Editing a minibinder against bacterial aspartate ammonia-lyase

The starting design is a 78-residue helical minibinder that lays its second helix against the loops and strands of a bacterial aspartate ammonia-lyase. Every structure and every verdict on binding here is computed, and none is measured.

Target sequence: MISKTTLLGAAGEHYVMAQLLTRGLIAALAPQGVPNLDIVVSDIEGRRQFGVQVKSRQNRGSDGGWHMGEKHETIAAPSLFYCFVDFGDIGETVPVCYILPSETVAKVIRETHQAWLSRPGRLGQVRNNSKLRRLVPDYSSAYAPDPPVYALGWLDPYREAWHLLPSPDDASD

Starting binder: QEEELETPKEILEAVRRIRKSGKYSPEDIAYIIFNFAQHATVGEKLYELFEKNADNKKIVEKILDIMEKELLKLIKKQ

Predicted starting complex, target first:
């Protein structure tokens, strides 16, 4: 039986494919089972190729973020990007995409988890070094590195930031 | 941004609110499991099970049962 979370993930991949195609890029889904890469992208002339990993959410849950894992602290390459899709209220709102280099995502996930690990809990509770991570638009003070650089607004530069993706013009430089 | 679920008591209250409401939002449950896993290693396996079975109410209810039992143990250790 296919779960609703699997369908939302597929919807996100197809939405991002459509966004890339309307921007003049060739986009294809990676073969099933390929880890850490959902979409292979090329410009129409074949001069630049890159990969996109898609993470999807809808307007539910309390932190507004996307599920990640420990592995995302180390998945980093100049040609690999994330697109975080916020579908909002399904069928009522237009999805919002946040485009980030994988190196940026790896840094954020690593730094916020390490900040959290380095601190005692609010009530002194034992913290388990879990392999689960989240990418969120407003990391609480418990996850804030020193200095605190991932508070609310840190994702704004990446909102609809399709221009961060490699282009043939960058290659001619 | 919404309230953090940091302590076992806060997480337990969130589990109980979802059960009382009967509205099993996958994002809400994923967030609860994320915070639970920061207290108990079994939470990672519960997340894997949830990811594959988010629409199966019987399995989701079992996941919530396991978290509740473990959270109660953690609270009693204090």

Target residues are always labelled as such; all others belong to the binder. On helix 2, Y31 and F34 lie against target S62, D63 and L132 to R134, while the backbones of A37 and Q38 hydrogen-bond to target N128. Helix 3 adds E44 and Y47, and the acidic N-terminal region meets target R122 and R127. Each design is compared with the parent, the best design so far, and its edits carry forward only if it becomes the new parent.

Design 1, E27D+D28Y, replaces residues that hydrogen-bond to the backbones of target Q58 and G61, respectively. Predicted binding is about the same. D27 makes a backbone hydrogen bond with target H67, and Y28 covers target R60 to S62, so gains and losses may cancel.

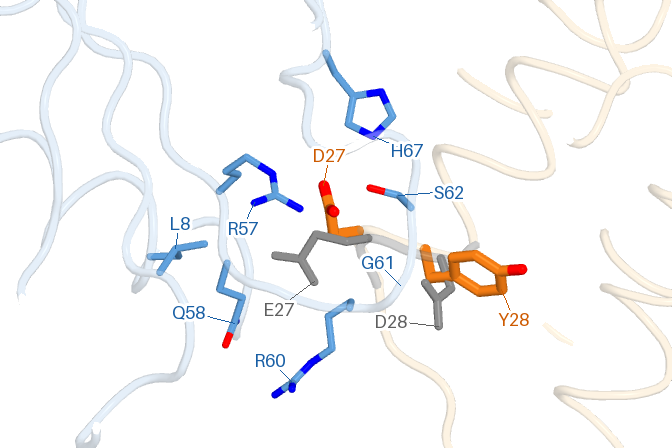
E27D+D28Y near target Q58, R60, G61 and H67, with old side chains gray, new ones orange and target residues blue. Dashes in these pictures mark polar contacts in a single prediction; a bond that most other predictions lack is treated as absent in the text.

Design 2 is A37Q+Y47K. A37 bonds to target N128 and touches target L132, while Y47 rests against target H67 and L132. The design ranks far worse. No reliable binding pose emerges; crowding at 37 or loss of the ring at 47 could be responsible.

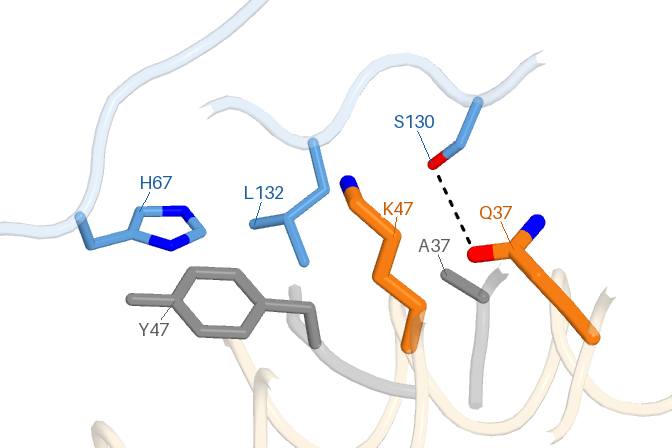
A37Q+Y47K beside target H67, S130 and L132.

Design 3, Q1G+E44D, changes a terminal residue with no lasting contact and a glutamate bonded to the backbone of target K131. The modelled interface improves, making this the parent. G1 stays free, while D44 keeps that bond and adds one to target S130. The shorter acid plausibly fits this loop better, though neither edit is tested alone.

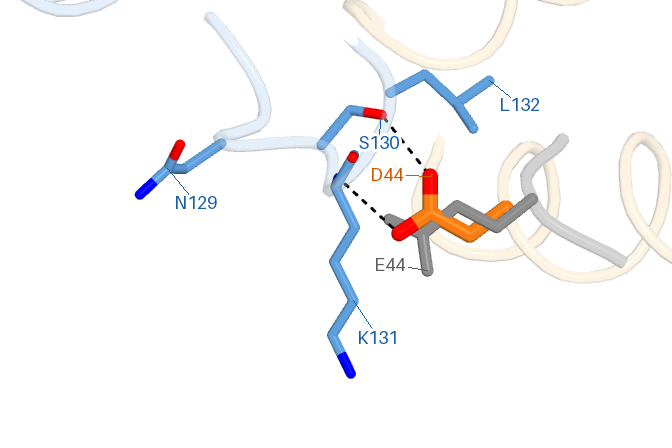
E44D beside target S130 and K131.

In design 4, E4K+E27L, the outgoing E4 forms a salt bridge with target R122, and E27 bonds to the backbone of target Q58. Predicted binding is weaker. K4 has no stable partner, L27 touches target Q58 and R60 without hydrogen bonding, and Q38 loses its bond to target Y143. Removing acids near these arginines is probably unfavorable.

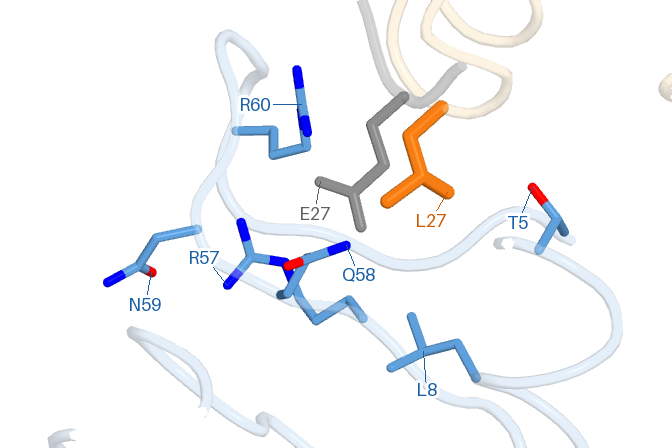
E27L beside target Q58 and R60.

Design 5 is D28Y+Y47F. D28 now only grazes target R60 and G61, and Y47 contacts target H67 and L132. It outperforms the parent in silico and replaces it. Y28 lies against target G61 and S62, while F47 keeps the old contacts, suggesting that the hydroxyl is dispensable. A ring may cover the glycine loop well, but D28Y brings no net gain in design 1, so credit stays with the pair.

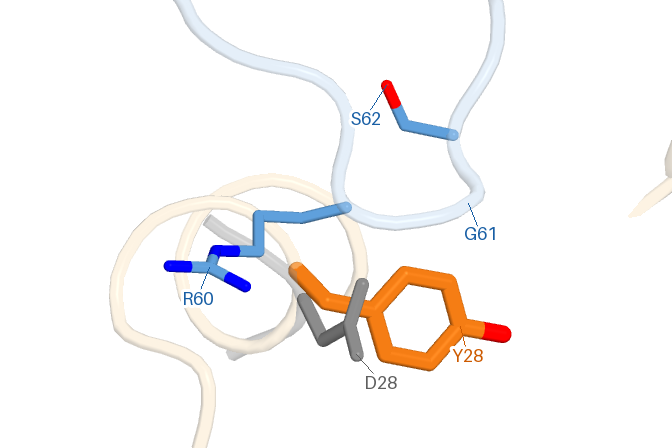
D28Y beside target R60, G61 and S62.

Design 6, Y31R+F34G, replaces the rings lying against target S62, D63 and L132 to R134. The modelled interface deteriorates sharply. The binder cannot be placed with confidence, which suggests that one or both rings anchor it.

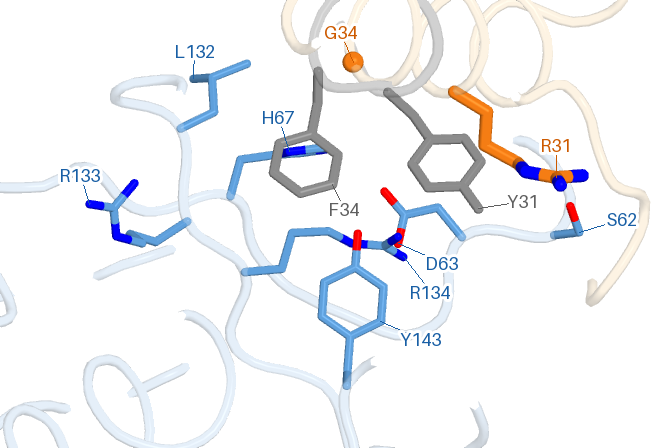
Y31R+F34G near target D63, L132 and R134.

Design 7 is P26Q+Y31H. P26 brushes target T5, and Y31 contacts target S62, D63 and R134. Predicted binding is much weaker. Q26 grazes target K4, and H31 keeps its neighbors and even bonds to target D63. Elsewhere S25 gains a bond, but Y28 leaves target S62 and Q38 loses target Y143. These mixed changes do not explain so large a drop.

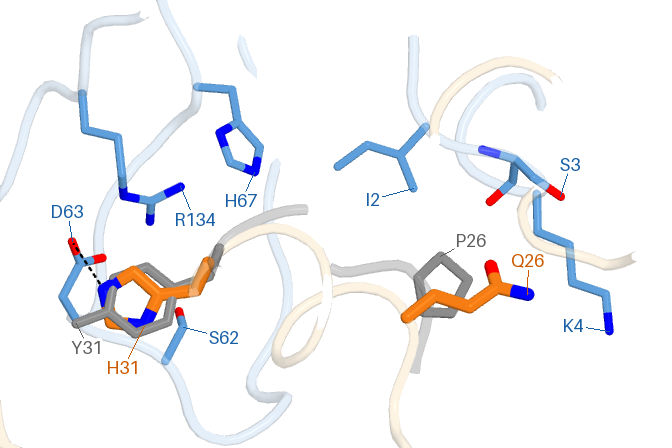
P26Q+Y31H near target K4, S62, D63 and R134.

Design 8 is F34Y+Q38G. F34 lies along target L132 to R134; Q38 touches target W116 and bonds to target N128 and Y143. The pair is predicted to strengthen binding and enters the parent. Y34 holds the same strand, and G38 keeps the backbone bond to target N128, so the glutamine side chain seems unnecessary. E6 gains a bond to target Q125 and D55 to target S3, while D44 loses its bond to target S130, perhaps reflecting a small shift in seating.

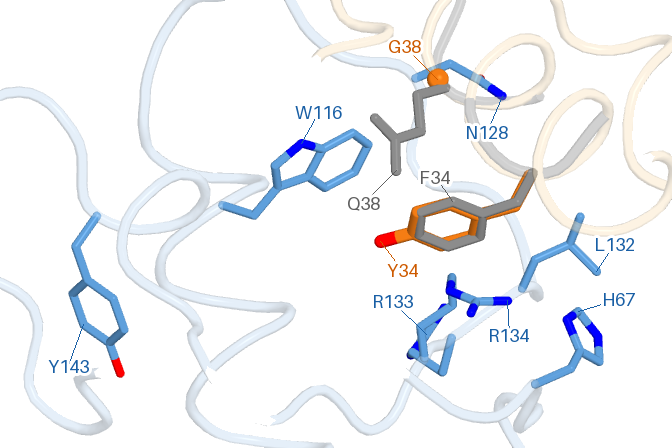
F34Y+Q38G near target W116, N128 and L132 to R134.

Design 9 is E6P+E27W. E6 pairs with target R127, bonds to target Q125 and touches target G121 and R122; E27 now only skims the target. It underperforms heavily in silico. W27 spreads over target L8, S56 to Q58 and R60, but P6 merely brushes target Q125, and S25 and Y28 lose contacts. The missing salt bridge, or tryptophan displacing its neighbors, may outweigh the added packing.

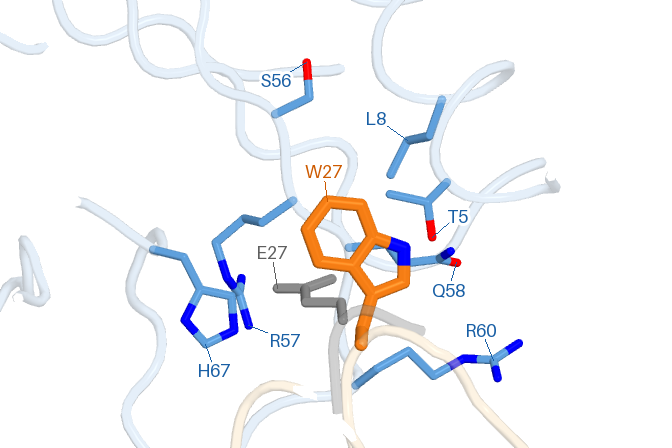
E27W beside target L8, S56 to Q58 and R60.

Design 10, E6D+D44G, changes that same glutamate and the aspartate lying against target S130 and K131. It ranks worse. D6 retains the links to target Q125 and R127, whereas G44 makes no lasting contact and D55 lets go of target S3. Position 44 looks the likelier cause, though it is not isolated.

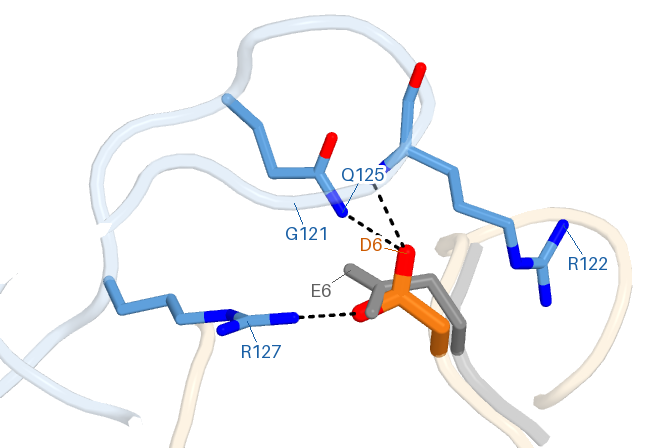
E6D beside target R122, Q125 and R127.

Design 11, T41P+A54P, alters residues that lightly touch target N128 and T5, respectively. The ranking hardly moves. P41 settles against target N128 and P54 has no steady partner, suggesting that these peripheral positions tolerate proline.

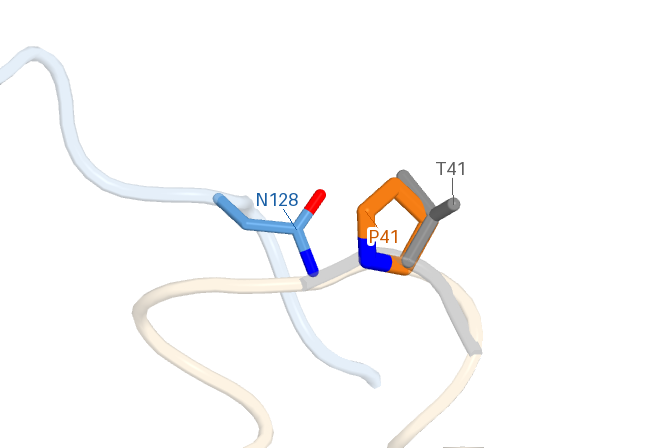
T41P beside target N128.

Design 12 is Y34F+D44L. Y34 covers target L132 to R134, and D44 bonds to the backbone of target K131. Predicted binding is far weaker, and no dependable pose is found. Since earlier parents carry F34, suspicion falls on leucine, whose side chain cannot hydrogen-bond to this polar loop.

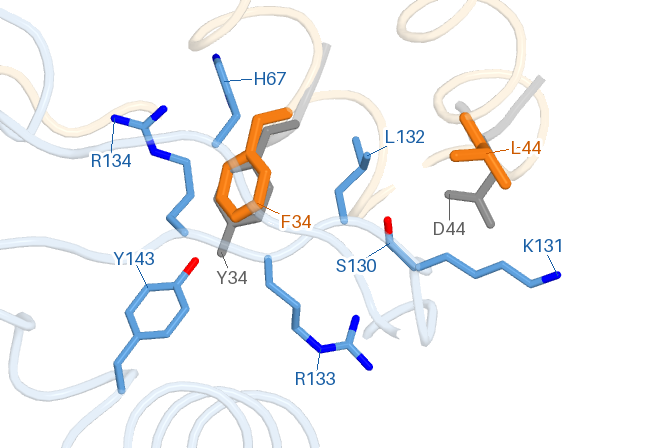
Y34F+D44L near target S130 to R134.

In design 13, E10Y+A37H, the outgoing E10 forms a salt bridge with target R122, and A37 makes its backbone bond to target N128. The design ranks far below the parent. Its placement is uncertain, so the lost charge and the added bulk at 37 both remain possible causes.

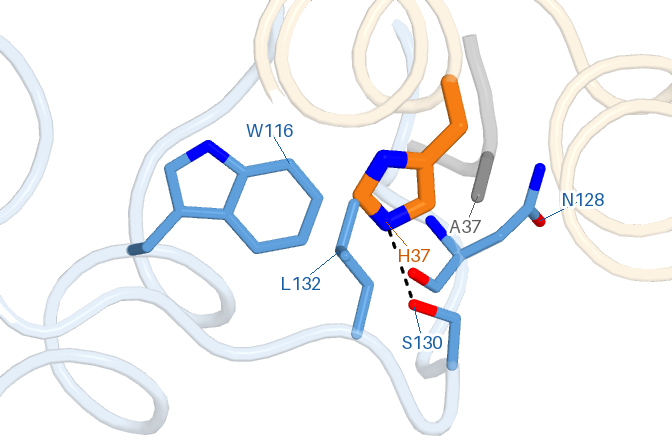
A37H beside target W116, N128 and L132.

Design 14 is H39W+T41P. H39 rests on target Q125, and T41 grazes target N128. Predicted binding is essentially unchanged. W39 also reaches target L123, and P41 sits against target N128, so extra contact at this edge appears to add little.

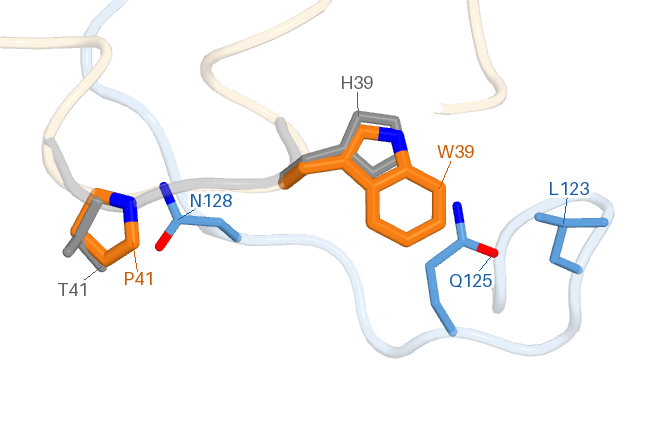
H39W+T41P near target L123, Q125 and N128.

Design 15, E6K+S25L, replaces the acid paired with target R127 and a serine touching target R60. The edits are predicted to weaken binding. L25 keeps its neighbor, but K6 makes only glancing contacts, and Y28 slips off target G61. A positive charge probably suits this arginine-bearing loop poorly.

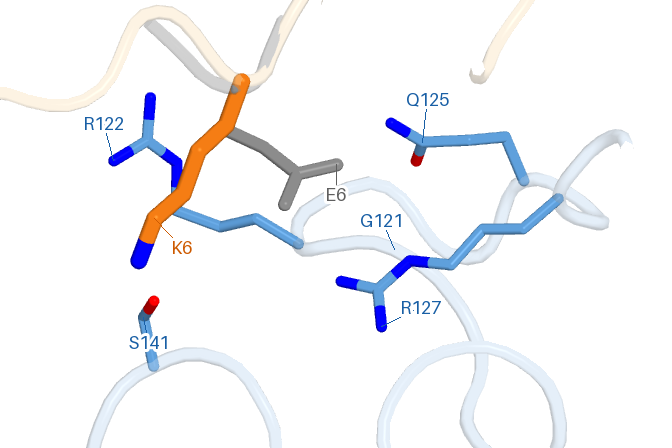
E6K beside target R122, Q125 and R127.

Design 16 is E2Y+E3D. E2 lies against target D63, and E3 skims target G61 and S62. It ranks about level with the parent. Y2 touches target D63 and G64, while D3 stays marginal, consistent with a tolerant chain end.

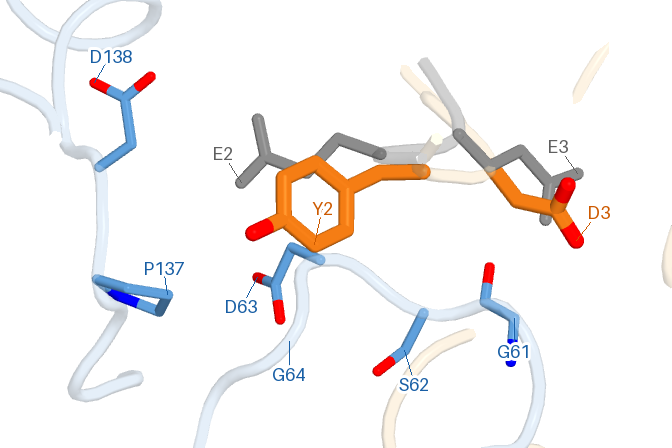
E2Y+E3D near target G61 to G64.

Design 17, A37E+D44L, changes the residues bonded to target N128 and K131, respectively. The modelled interface deteriorates severely, leaving no trustworthy pose. Both a larger residue at 37 and leucine at 44 accompany earlier collapses, so either might suffice.

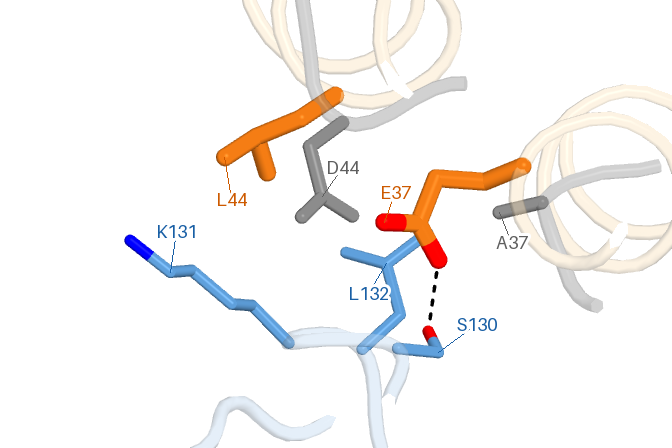
A37E+D44L near target S130, K131 and L132.

Design 18 is Y31N+A40Y. Y31 sits against target S62, D63 and R134, and A40 brushes target N128. It ranks much worse. N31 scarcely reaches the old partners, and Y40 remains marginal. Despite some contacts gained elsewhere, this suggests, together with design 7, that position 31 prefers the full tyrosine ring.

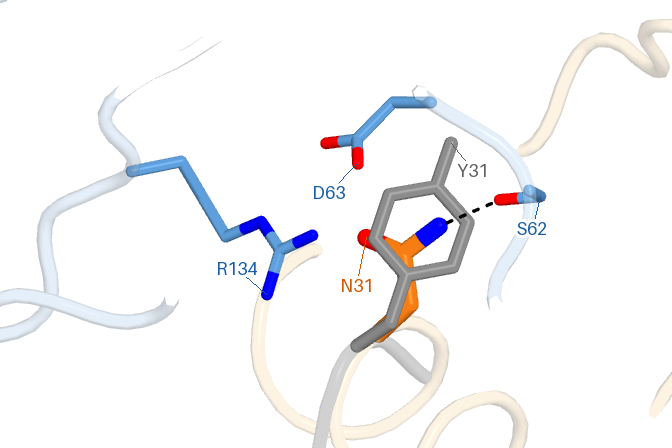
Y31N beside target S62, D63 and R134.

The best design overall is design 8, which carries Q1G+D28Y+F34Y+Q38G+E44D+Y47F. It ranks far better than the starting design, and its interface is predicted with confidence.

Final binder: GEEELETPKEILEAVRRIRKSGKYSPEYIAYIIYNFAGHATVGDKLFELFEKNADNKKIVEKILDIMEKELLKLIKKQ

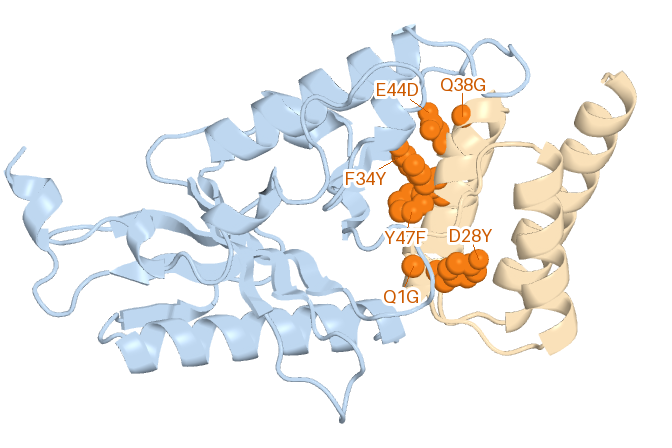
The final complex, with the target pale blue, the binder pale orange and side chains that differ from the start as orange spheres.

The predictions favor an aromatic face: Y28 over target R60 to S62, Y31 against target D63 and R134, tyrosine or phenylalanine at 34 along target L132 to R134, and either ring at 47 against target H67 and L132. They favor small residues at 37 and 38, whose backbones bond to target N128. Around this core they favor acids: at 4, 6 and 10 for target R122 and R127, and at 44, preferably aspartate, for target S130 and K131.

Because edits come in pairs, preferences at single positions remain inferences. With that caution, the predictions argue against enlarging A37, replacing Y31, removing the rings at 34 or 47, putting glycine or leucine at 44, or giving up the negative charge at 4, 6 or 10. Positions 2, 3, 39, 41 and 54 accept the edits tried, with no clear predicted gain.